# Side-chain requirements of a nanobody interface with a DsrE family protein

The target is a bacterial DsrE family protein with the sequence: MTKQVSDSIFIIWSSSDPEVAHNLALMYGHNAMSQNWWKRVRFIIWGPSAKLTAEDIDIQIKIKEMMASGVDVWACRACSENYDVSDELESLGINVLFVGKPVTEMLKSGWRQLTF

The binder is a 126-residue nanobody whose starting sequence is: EVQLLESGGGEVQPGGSLRLSCAASGFTFSTYAMSWYRQAPGKQREWVSTISSRGLTVYAESVKGRFTISRDNAKNTLYLQMSSLRAEDTAVYYCAALDPKRKKIVLGVEGSYQYWGQGTLVTVKP

Modelled complex:
């Protein structure tokens, strides 16, 4: 039996550490799309990273660059509401939604996954 | 007293170039993200470009490839190099400083900005 290799990855970014954001999550998410490593890249801000995003202009600049390269950027609504940053994230063009069910569907349908 | 003072505006032919400067004083310029905004007659003020304190840059789609934002922290000065100018670039150009201590900021949204200049007029002749 040979499983079909997925062309799609979703990246969960949870850490509140800006070094993780700059050197791991945002770097891989942008390169994954801009270097054509994946056909689809979805980047999901899930956890305290939502608060960090609303506080840090450098991170917002990199998210805009990542979106311009074709990355689909989501954020967890429950987290965004807990930190009171849903409006800020939506104003940046980030899709704020309840991510539990869509993440489950992506896992079951064979998307590859990284978490930071 | 904080001041942001724009200069370098003027009249230019279509396709021409101008360099705007924004001289900053009264605050620690090097720690602030800085932006250019513009306002055409009868229109809302719109974001043009931002440069972070670490030197990362981002541009509005309408100016990408034609405008370059830069800063000189030793001179406390923000710059906007404009080229391939078009009639729709006619506007008053403002520099603005983004509050580094705000707990909530949104790139390109005016409410995040602590200091604003008075503007310099750029006119691209028809």
């Amino acid at each position: 039996m040979t499983k079909q290799v997925s062309d799609s990855i979703f990246i969960i970014w949870s850490s509140s550490d800006p070094e993780v954001a700059h050197n791991l999550a945002l770097m891989y998410g942008h390169n994954a799309m801009s270097q054509n490593w994946w056909k689809r890249v979805r980047f999901i801000i899930w956890g305290p990273s939502a608060k960090l995003t609303a506080e840090d202009i450098d991170i917002q600049i990199k998210i805009k660059e990542m979106m311009a390269s074709g990355v689909d950027v989501w954020a967890c609504r429950a987290c965004s509401e807990n930190y009171d940053v849903s409006d800020e994230l939506e104003s940046l063009g980030i899709n704020v939604l309840f991510v539990g069910k869509p993440v489950t569907e992506m896992l079951k349908s064979g998307w590859r996954q990284l978490t930071f | 007293e904080v001041q942001l003072l724009e200069s370098g505006g003027g009249e230019v032919q279509p396709g021409g170039s101008l360099r705007l400067s924004c001289a900053a004083s009264g605050f620690t310029f090097s720690t602030y993200a800085m932006s250019w905004y513009r306002q055409a007659p009868g229109k809302q003020r719109e974001w043009v470009s931002t440069i972070s304190s670490r030197g990362l840059t981002v541009y509005a789609e309408s100016v990408k490839g034609r405008f370059t934002i830069s800063r000189d922290n030793a001179k406390n000065t923000l710059y906007l190099q404009m080229s391939s100018l078009r009639a729709e670039d006619t506007a008053v150009y403002y520099c603005a400083a983004l509050d580094p201590k705000r707990k909530k900021i949104v790139l390109g949204v005016e409410g995040s900005y602590q200091y604003w200049g008075q503007g310099t007029l750029v006119t691209v002749k028809p």

The site is largely helical. One stretch of the target presents the hydrophobic Ile57 and Ile61 beside Asp58 and Gln60, and another presents the acidic Asp84 and Glu88, followed by Ser91 and Leu92. Of the binder's three recognition loops, CDR1 and CDR2 meet the first stretch, while CDR3 spans both. Residues are numbered sequentially along each chain, without an antibody scheme.

All structures and effects on binding described here are computed rather than measured. Each trial modifies the parent sequence, meaning the best design so far, and its changes are carried forward only if they improve on it.

## The starting contacts of the three loops

The first trial changes serine 52 to asparagine, isoleucine 105 to valine and leucine 107 to tryptophan. Binder Ser52 hydrogen-bonds to target Asp58. Ile105 lies against target residues 55 to 57, its backbone bonding to Ala54 and Gln60, and Leu107 rests among target Ile57, Gln60, Ile61 and Lys64. The changes are expected to weaken the complex greatly. No reliable bound structure emerges, so crowding by the large tryptophan is only a conjecture.

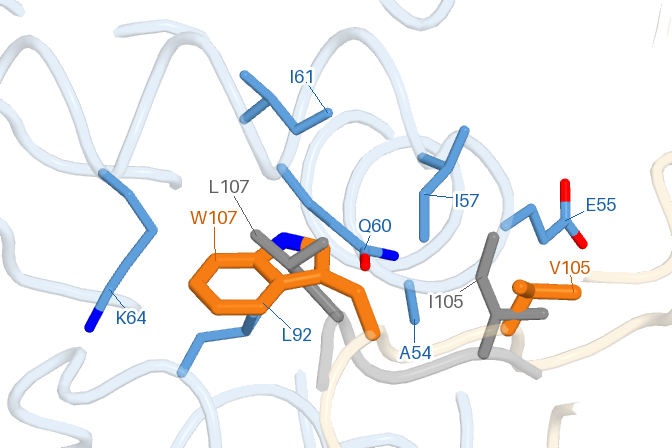
Leucine 107 to tryptophan and isoleucine 105 to valine, with old side chains gray, new ones orange, and target residues, including Ile57, Gln60 and Ile61, blue. Each close-up shows one of several predicted models, with close polar atoms joined by dashes; the text goes by what most predictions agree on, which may be fewer bonds.

The second trial combines serine 52 to asparagine with leucine 56 to phenylalanine and leucine 107 to glutamine. Binder Leu56 touches target Asp58, Ile61 and Lys62, sharing Ile61 with binder Leu107. This set is predicted to fall far short of the parent sequence. Its placement is uncertain, but a polar glutamine may be ill suited to covering the target's isoleucines.

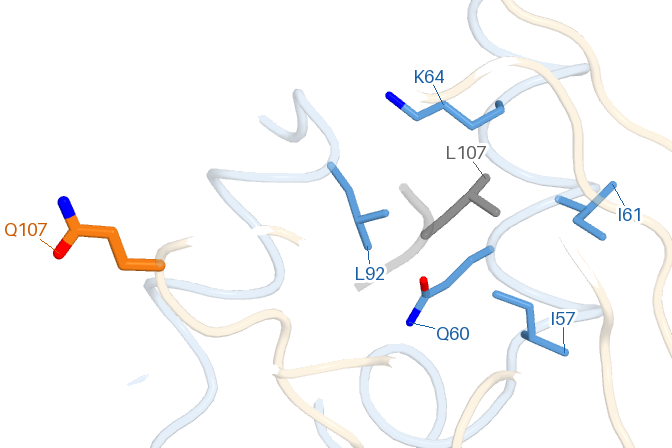
Leucine 107 to glutamine, superimposed on the earlier design's pose, near target Ile57, Gln60 and Ile61.

The third trial changes alanine 33 to valine and lysine 104 to tryptophan. Binder Ala33 touches target Ile57, while Lys104 forms a salt bridge with target Asp84 and a hydrogen bond to its backbone. The variant is predicted to associate far less readily than the parent sequence. Its contacts cannot be assigned, although tryptophan necessarily gives up the charge pairing, which may contribute.

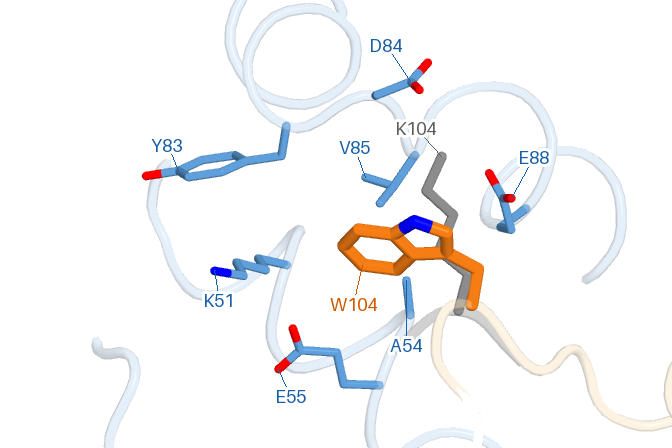
Lysine 104 to tryptophan beside target Asp84, Val85 and Glu88.

The fourth trial changes leucine 98 to glutamine, isoleucine 105 to tyrosine and valine 106 to arginine. Binder Leu98 and Ile105 both touch target Ile57, and Val106 meets target Glu88, Ser91 and Leu92. A much weaker complex is expected. Arg106 gains salt bridges to target Asp87 and Glu88, and Tyr105 keeps the backbone bonds, but Gln98 only grazes target Ile57 and binder Ala33 loses it. The new charge pairs apparently cannot offset the poorer hydrophobic packing.

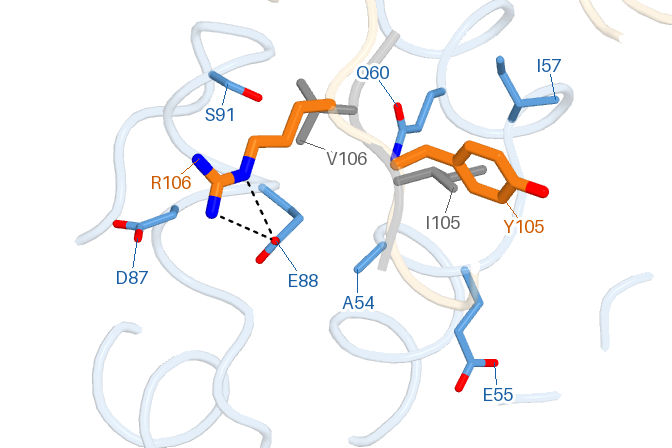
Isoleucine 105 to tyrosine and valine 106 to arginine, with target Ile57, Asp87 and Glu88.

The fifth trial changes serine 52 to alanine, leucine 56 to isoleucine and lysine 103 to leucine. Binder Ser52 and Leu56 both engage target Asp58, whereas Lys103 only brushes target Ala54 and Glu55. In the prediction, the set badly underperforms the parent sequence and yields no dependable pose. Alanine lacks the hydroxyl that bonds to Asp58, a plausible cause that cannot be separated from the other changes.

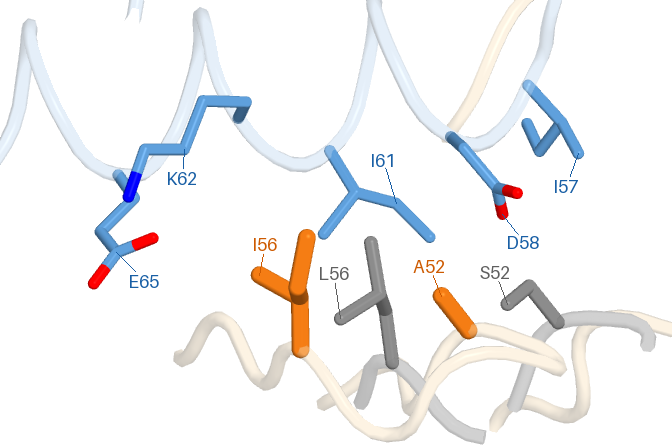
Leucine 56 to isoleucine and serine 52 to alanine near target Asp58, Ile61 and Lys62.

The sixth trial changes lysine 103 to leucine, lysine 104 to tyrosine and valine 106 to proline. Binder Lys103 is peripheral, while Lys104 and Val106 both lie against target Glu88. Modelled association is far less favorable than for the parent sequence. The bound arrangement is unresolved, but losing the salt bridge to target Asp84 and constraining the loop with proline could both matter.

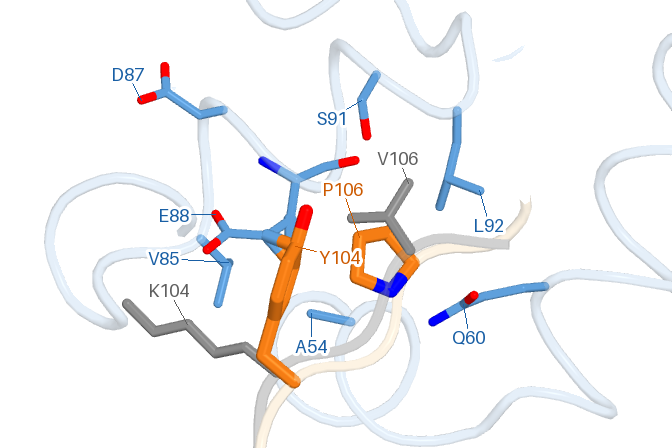
Lysine 104 to tyrosine and valine 106 to proline beside target Val85, Glu88 and Leu92.

## Around target Asp58 and Glu88

The seventh trial changes arginine 54 to serine and valine 106 to serine. Binder Arg54 forms a salt bridge with target Asp58, and Val106 rests on target Glu88, Ser91 and Leu92. The pair is expected to strengthen the complex and enters the parent sequence. Ser54 hydrogen-bonds to Asp58, and Ser106 to the backbone of Glu88. Small hydroxyl side chains may satisfy these polar groups with little loss of mobility, though neither change is tested alone.

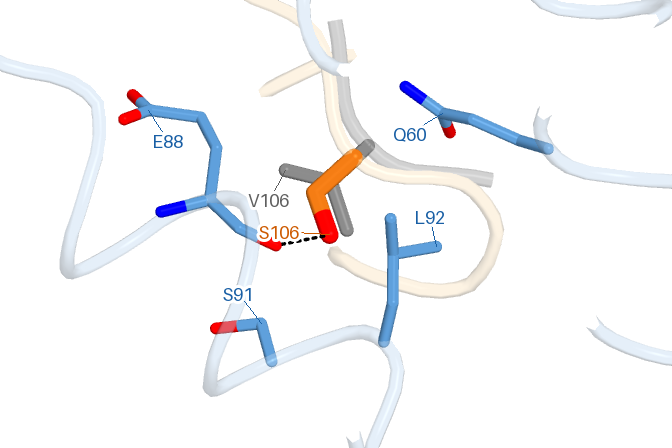
Valine 106 to serine with target Glu88, Ser91 and Leu92.

The eighth trial changes serine 54 to aspartate and lysine 103 to glutamate, replacing a hydrogen-bond partner of target Asp58 and a marginal neighbor of target Glu55. The set is predicted to underperform the parent sequence. Binder Asp54 puts a negative charge close to Asp58, making repulsion a likely cause, and binder Ala33 also loses contact with target Ile57.

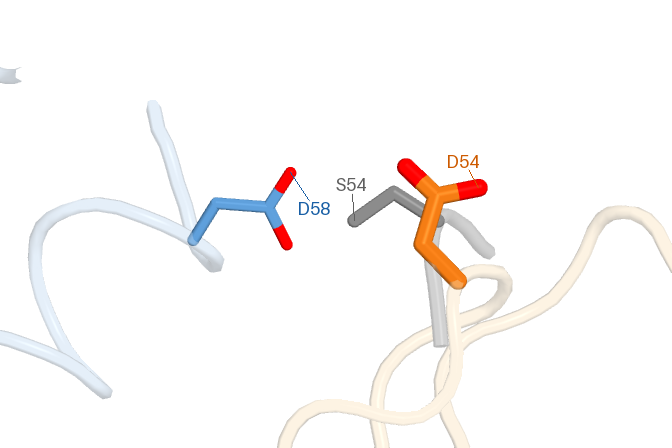
Serine 54 to aspartate beside target Asp58.

The ninth trial changes leucine 56 to histidine and leucine 98 to threonine. The first leucine covers target Asp58, Ile61 and Lys62, and the second target Ile57. The variant is predicted to associate less readily than the parent sequence. His56 keeps Ile61 and hydrogen-bonds to Asp58 but loses Lys62, while Thr98 makes no lasting contact. An added polar bond seems insufficient to repay the lost packing.

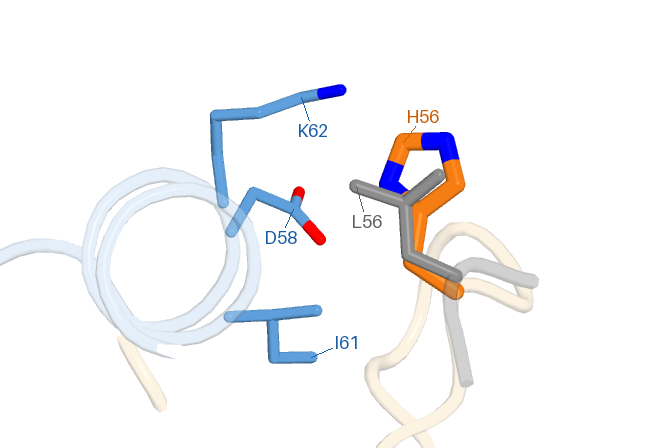
Leucine 56 to histidine among target Asp58, Ile61 and Lys62.

The tenth trial changes serine 52 to asparagine, serine 54 to histidine and lysine 103 to isoleucine. Both serines bond to target Asp58, while the lysine scarcely reaches the target. The changes are expected to weaken the complex severely. Asn52 retains its bond and touches target Ile61, and Ile103 stays peripheral, but His54 disengages and binder Leu56 loses Asp58. Larger side chains may fit poorly around this carboxylate even when they can donate hydrogen bonds.

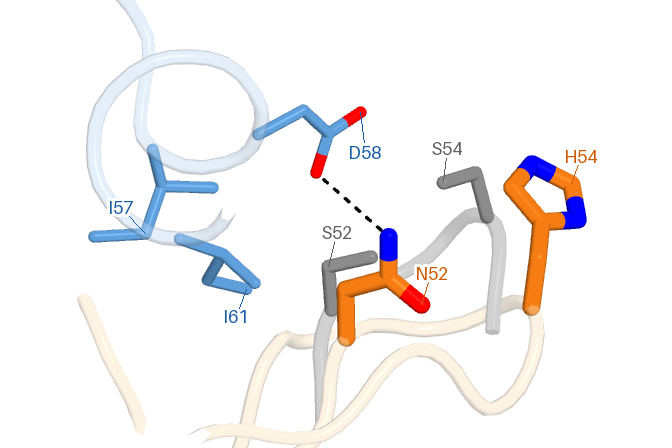
Serine 52 to asparagine and serine 54 to histidine near target Ile57, Asp58 and Ile61.

## CDR3 and the acidic patch

The eleventh trial changes threonine 57 to methionine and lysine 104 to leucine. Binder Thr57 only skims target Ile61 and Glu65, whereas Lys104 pairs with target Asp84. The computed result falls below that of the parent sequence. Met57 remains marginal, and Leu104 lies against target Ala54, Val85 and Glu88 without either bond to Asp84. That loss is the likeliest explanation, although binder Lys103 also approaches the like-charged target Lys51.

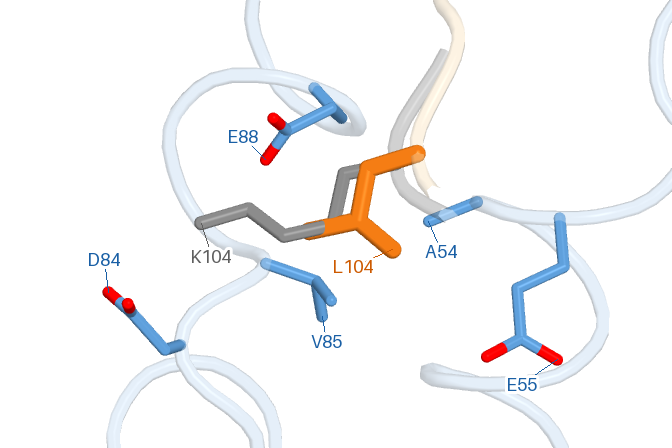
Lysine 104 to leucine with target Ala54, Asp84, Val85 and Glu88.

The twelfth trial changes serine 52 to leucine and lysine 104 to phenylalanine, at positions bonded to target Asp58 and Asp84 respectively. The variant is expected to associate much less readily than the parent sequence. No trustworthy pose is found, perhaps because two acidic groups lose polar partners at once.

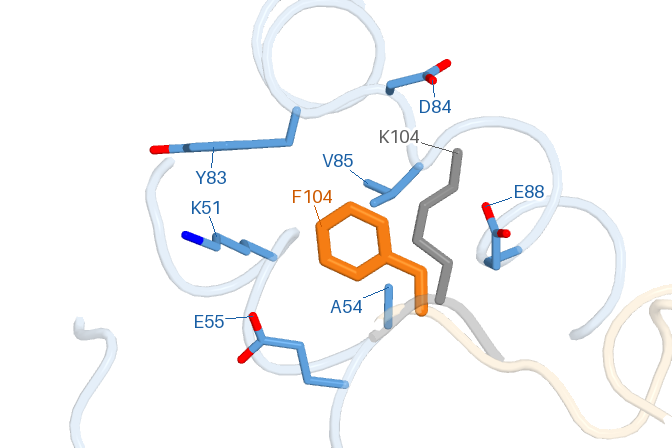
Lysine 104 to phenylalanine near target Tyr83, Asp84 and Glu88.

The thirteenth trial changes lysine 103 to serine and serine 106 to proline. Binder Lys103 sits at the fringe, while Ser106 bonds to the backbone of target Glu88. A weaker complex is expected. Ser103 stays at the fringe, Pro106 touches Glu88 without the bond, and neighboring Ile105 loses its packing against target Glu55 and Ile57. Proline cannot donate a hydrogen bond and may also reshape the loop.

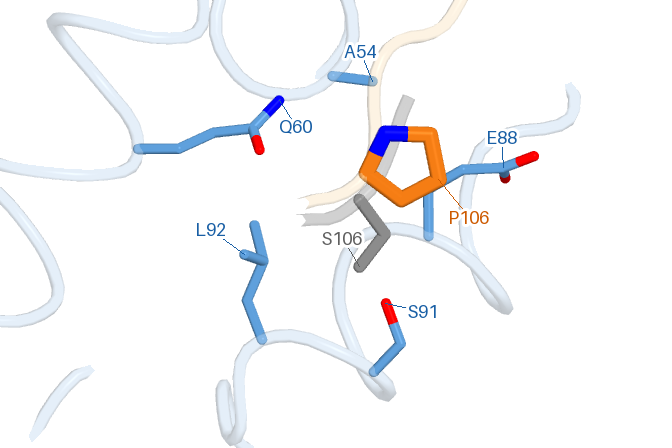
Serine 106 to proline beside target Glu88, Ser91 and Leu92.

## CDR3 between target Gln60 and Ser91

The fourteenth trial changes isoleucine 105 to serine and glycine 108 to threonine. Binder Ile105 touches target Glu55 and Ile57 and bonds through its backbone to target Ala54 and Gln60, while Gly108 has no persistent contact. The set is predicted to outperform the parent sequence and is carried forward. Ser105 gives up the packing but keeps both backbone bonds, and Thr108 bonds to the backbone of target Ser91. This added bond may supply the gain, with position 105 serving mainly through its backbone.

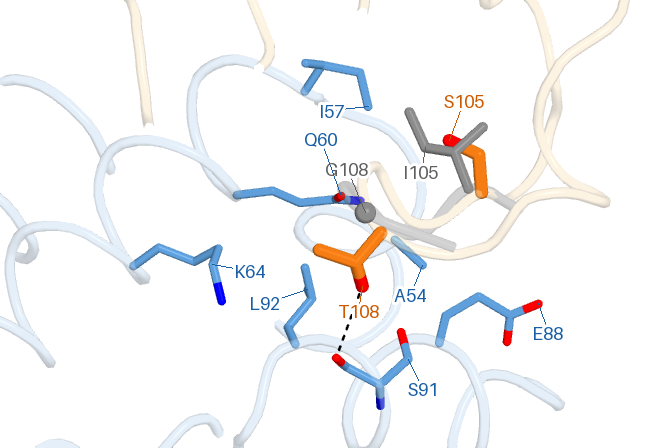
Isoleucine 105 to serine and glycine 108 to threonine, with target Ala54, Gln60 and Ser91.

The fifteenth trial changes lysine 104 to tyrosine and serine 106 to proline. Binder Lys104 now forms salt bridges with target Asp84 and Glu88, and Ser106 hydrogen-bonds to target Ser91. The variant is predicted to associate less readily than the parent sequence. Tyr104 packs broadly and bonds to the backbone of target Tyr83, and Pro106 touches target Glu88 and Leu92. Wider contact seems a poor substitute for the lost charge pairing and serine bond.

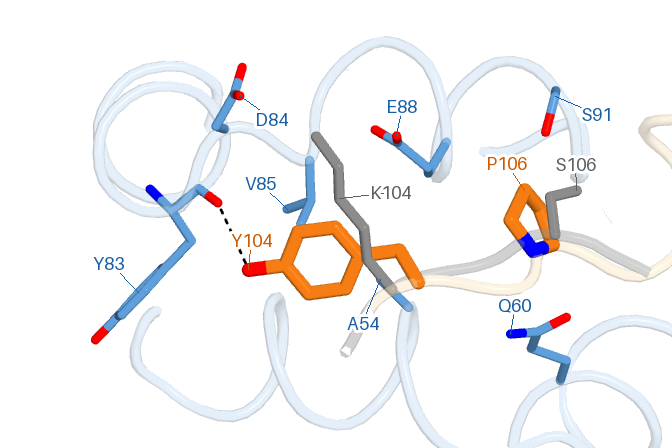
Lysine 104 to tyrosine and serine 106 to proline near target Tyr83, Asp84, Glu88 and Ser91.

The sixteenth trial changes serine 52 to phenylalanine and lysine 104 to leucine, replacing partners of target Asp58, Asp84 and Glu88. The changes are expected to weaken the complex sharply. The binder cannot be placed with confidence, plausibly because neither nonpolar side chain can satisfy a carboxylate.

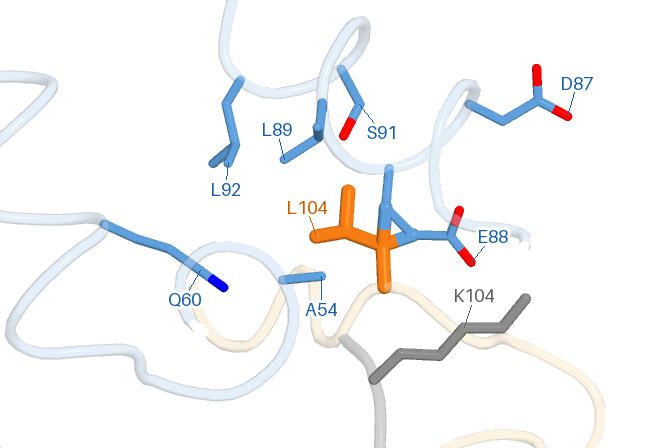
Lysine 104 to leucine with target Asp87, Glu88 and Ser91.

The seventeenth trial changes serine 105 to lysine, leucine 107 to isoleucine and valine 109 to serine. Binder Ser105 makes backbone bonds to target Ala54 and Gln60, Leu107 rests on target Gln60 and Ile61, and Val109 grazes target Ser91. The set is predicted to outperform the parent sequence and is retained. Lys105 keeps those bonds and adds one to the backbone of target Glu55, Lys105 and Ile107 both meet target Ile57, and Ser109 remains marginal. Renewed coverage of Ile57 may explain the gain, but no single change can be credited.

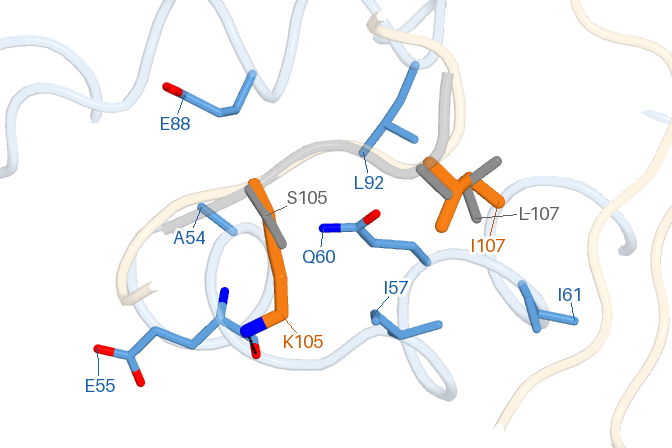
Serine 105 to lysine and leucine 107 to isoleucine beside target Glu55, Ile57 and Gln60.

## The interface as a whole

The best design, predicted to bind far better than the starting one, is: EVQLLESGGGEVQPGGSLRLSCAASGFTFSTYAMSWYRQAPGKQREWVSTISSSGLTVYAESVKGRFTISRDNAKNTLYLQMSSLRAEDTAVYYCAALDPKRKKKSITSEGSYQYWGQGTLVTVKP

It carries Ser54, Lys105, Ser106, Ile107, Thr108 and Ser109, and its interface is modelled with confidence. The framework also contributes, with binder Trp47 against target Lys64 and the binder's own Lys64 paired with target Glu65.

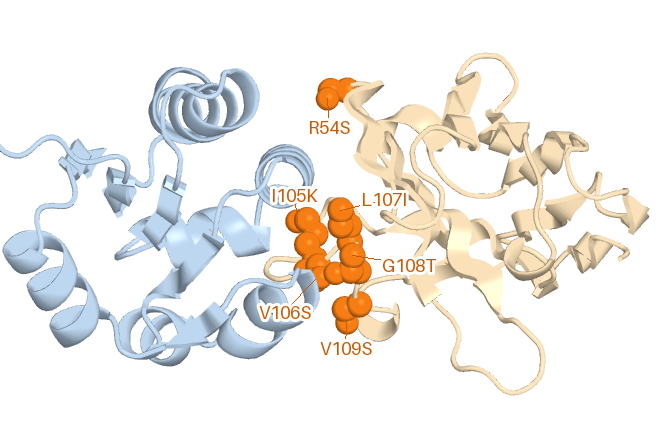
The final complex, with the target pale blue, the binder pale orange and side chains that differ from the start as orange spheres.

Because changes always come in groups, the preferences at individual positions are inferences. The predictions favor small hydroxyl side chains at binder positions 52 and 54 facing target Asp58, and lysine at 104 facing target Asp84. They favor aliphatic cover for target Ile57 and Ile61, provided by binder Ala33, Leu56, Val58, Leu98 and Ile107. Along CDR3, position 105 accepts varied side chains while its backbone bonds to target Ala54 and Gln60, and serine at 106 and threonine at 108 suit target Ser91.

The predictions disfavor designs that replace binder Ser52 or Lys104, or that place an acid at 54, proline at 106, a polar residue at 98, or a bulky or polar one at 107. Overall, they favor adding polar bonds at the edges of the site while the target's two isoleucines stay covered and its Asp58 and Asp84 stay paired.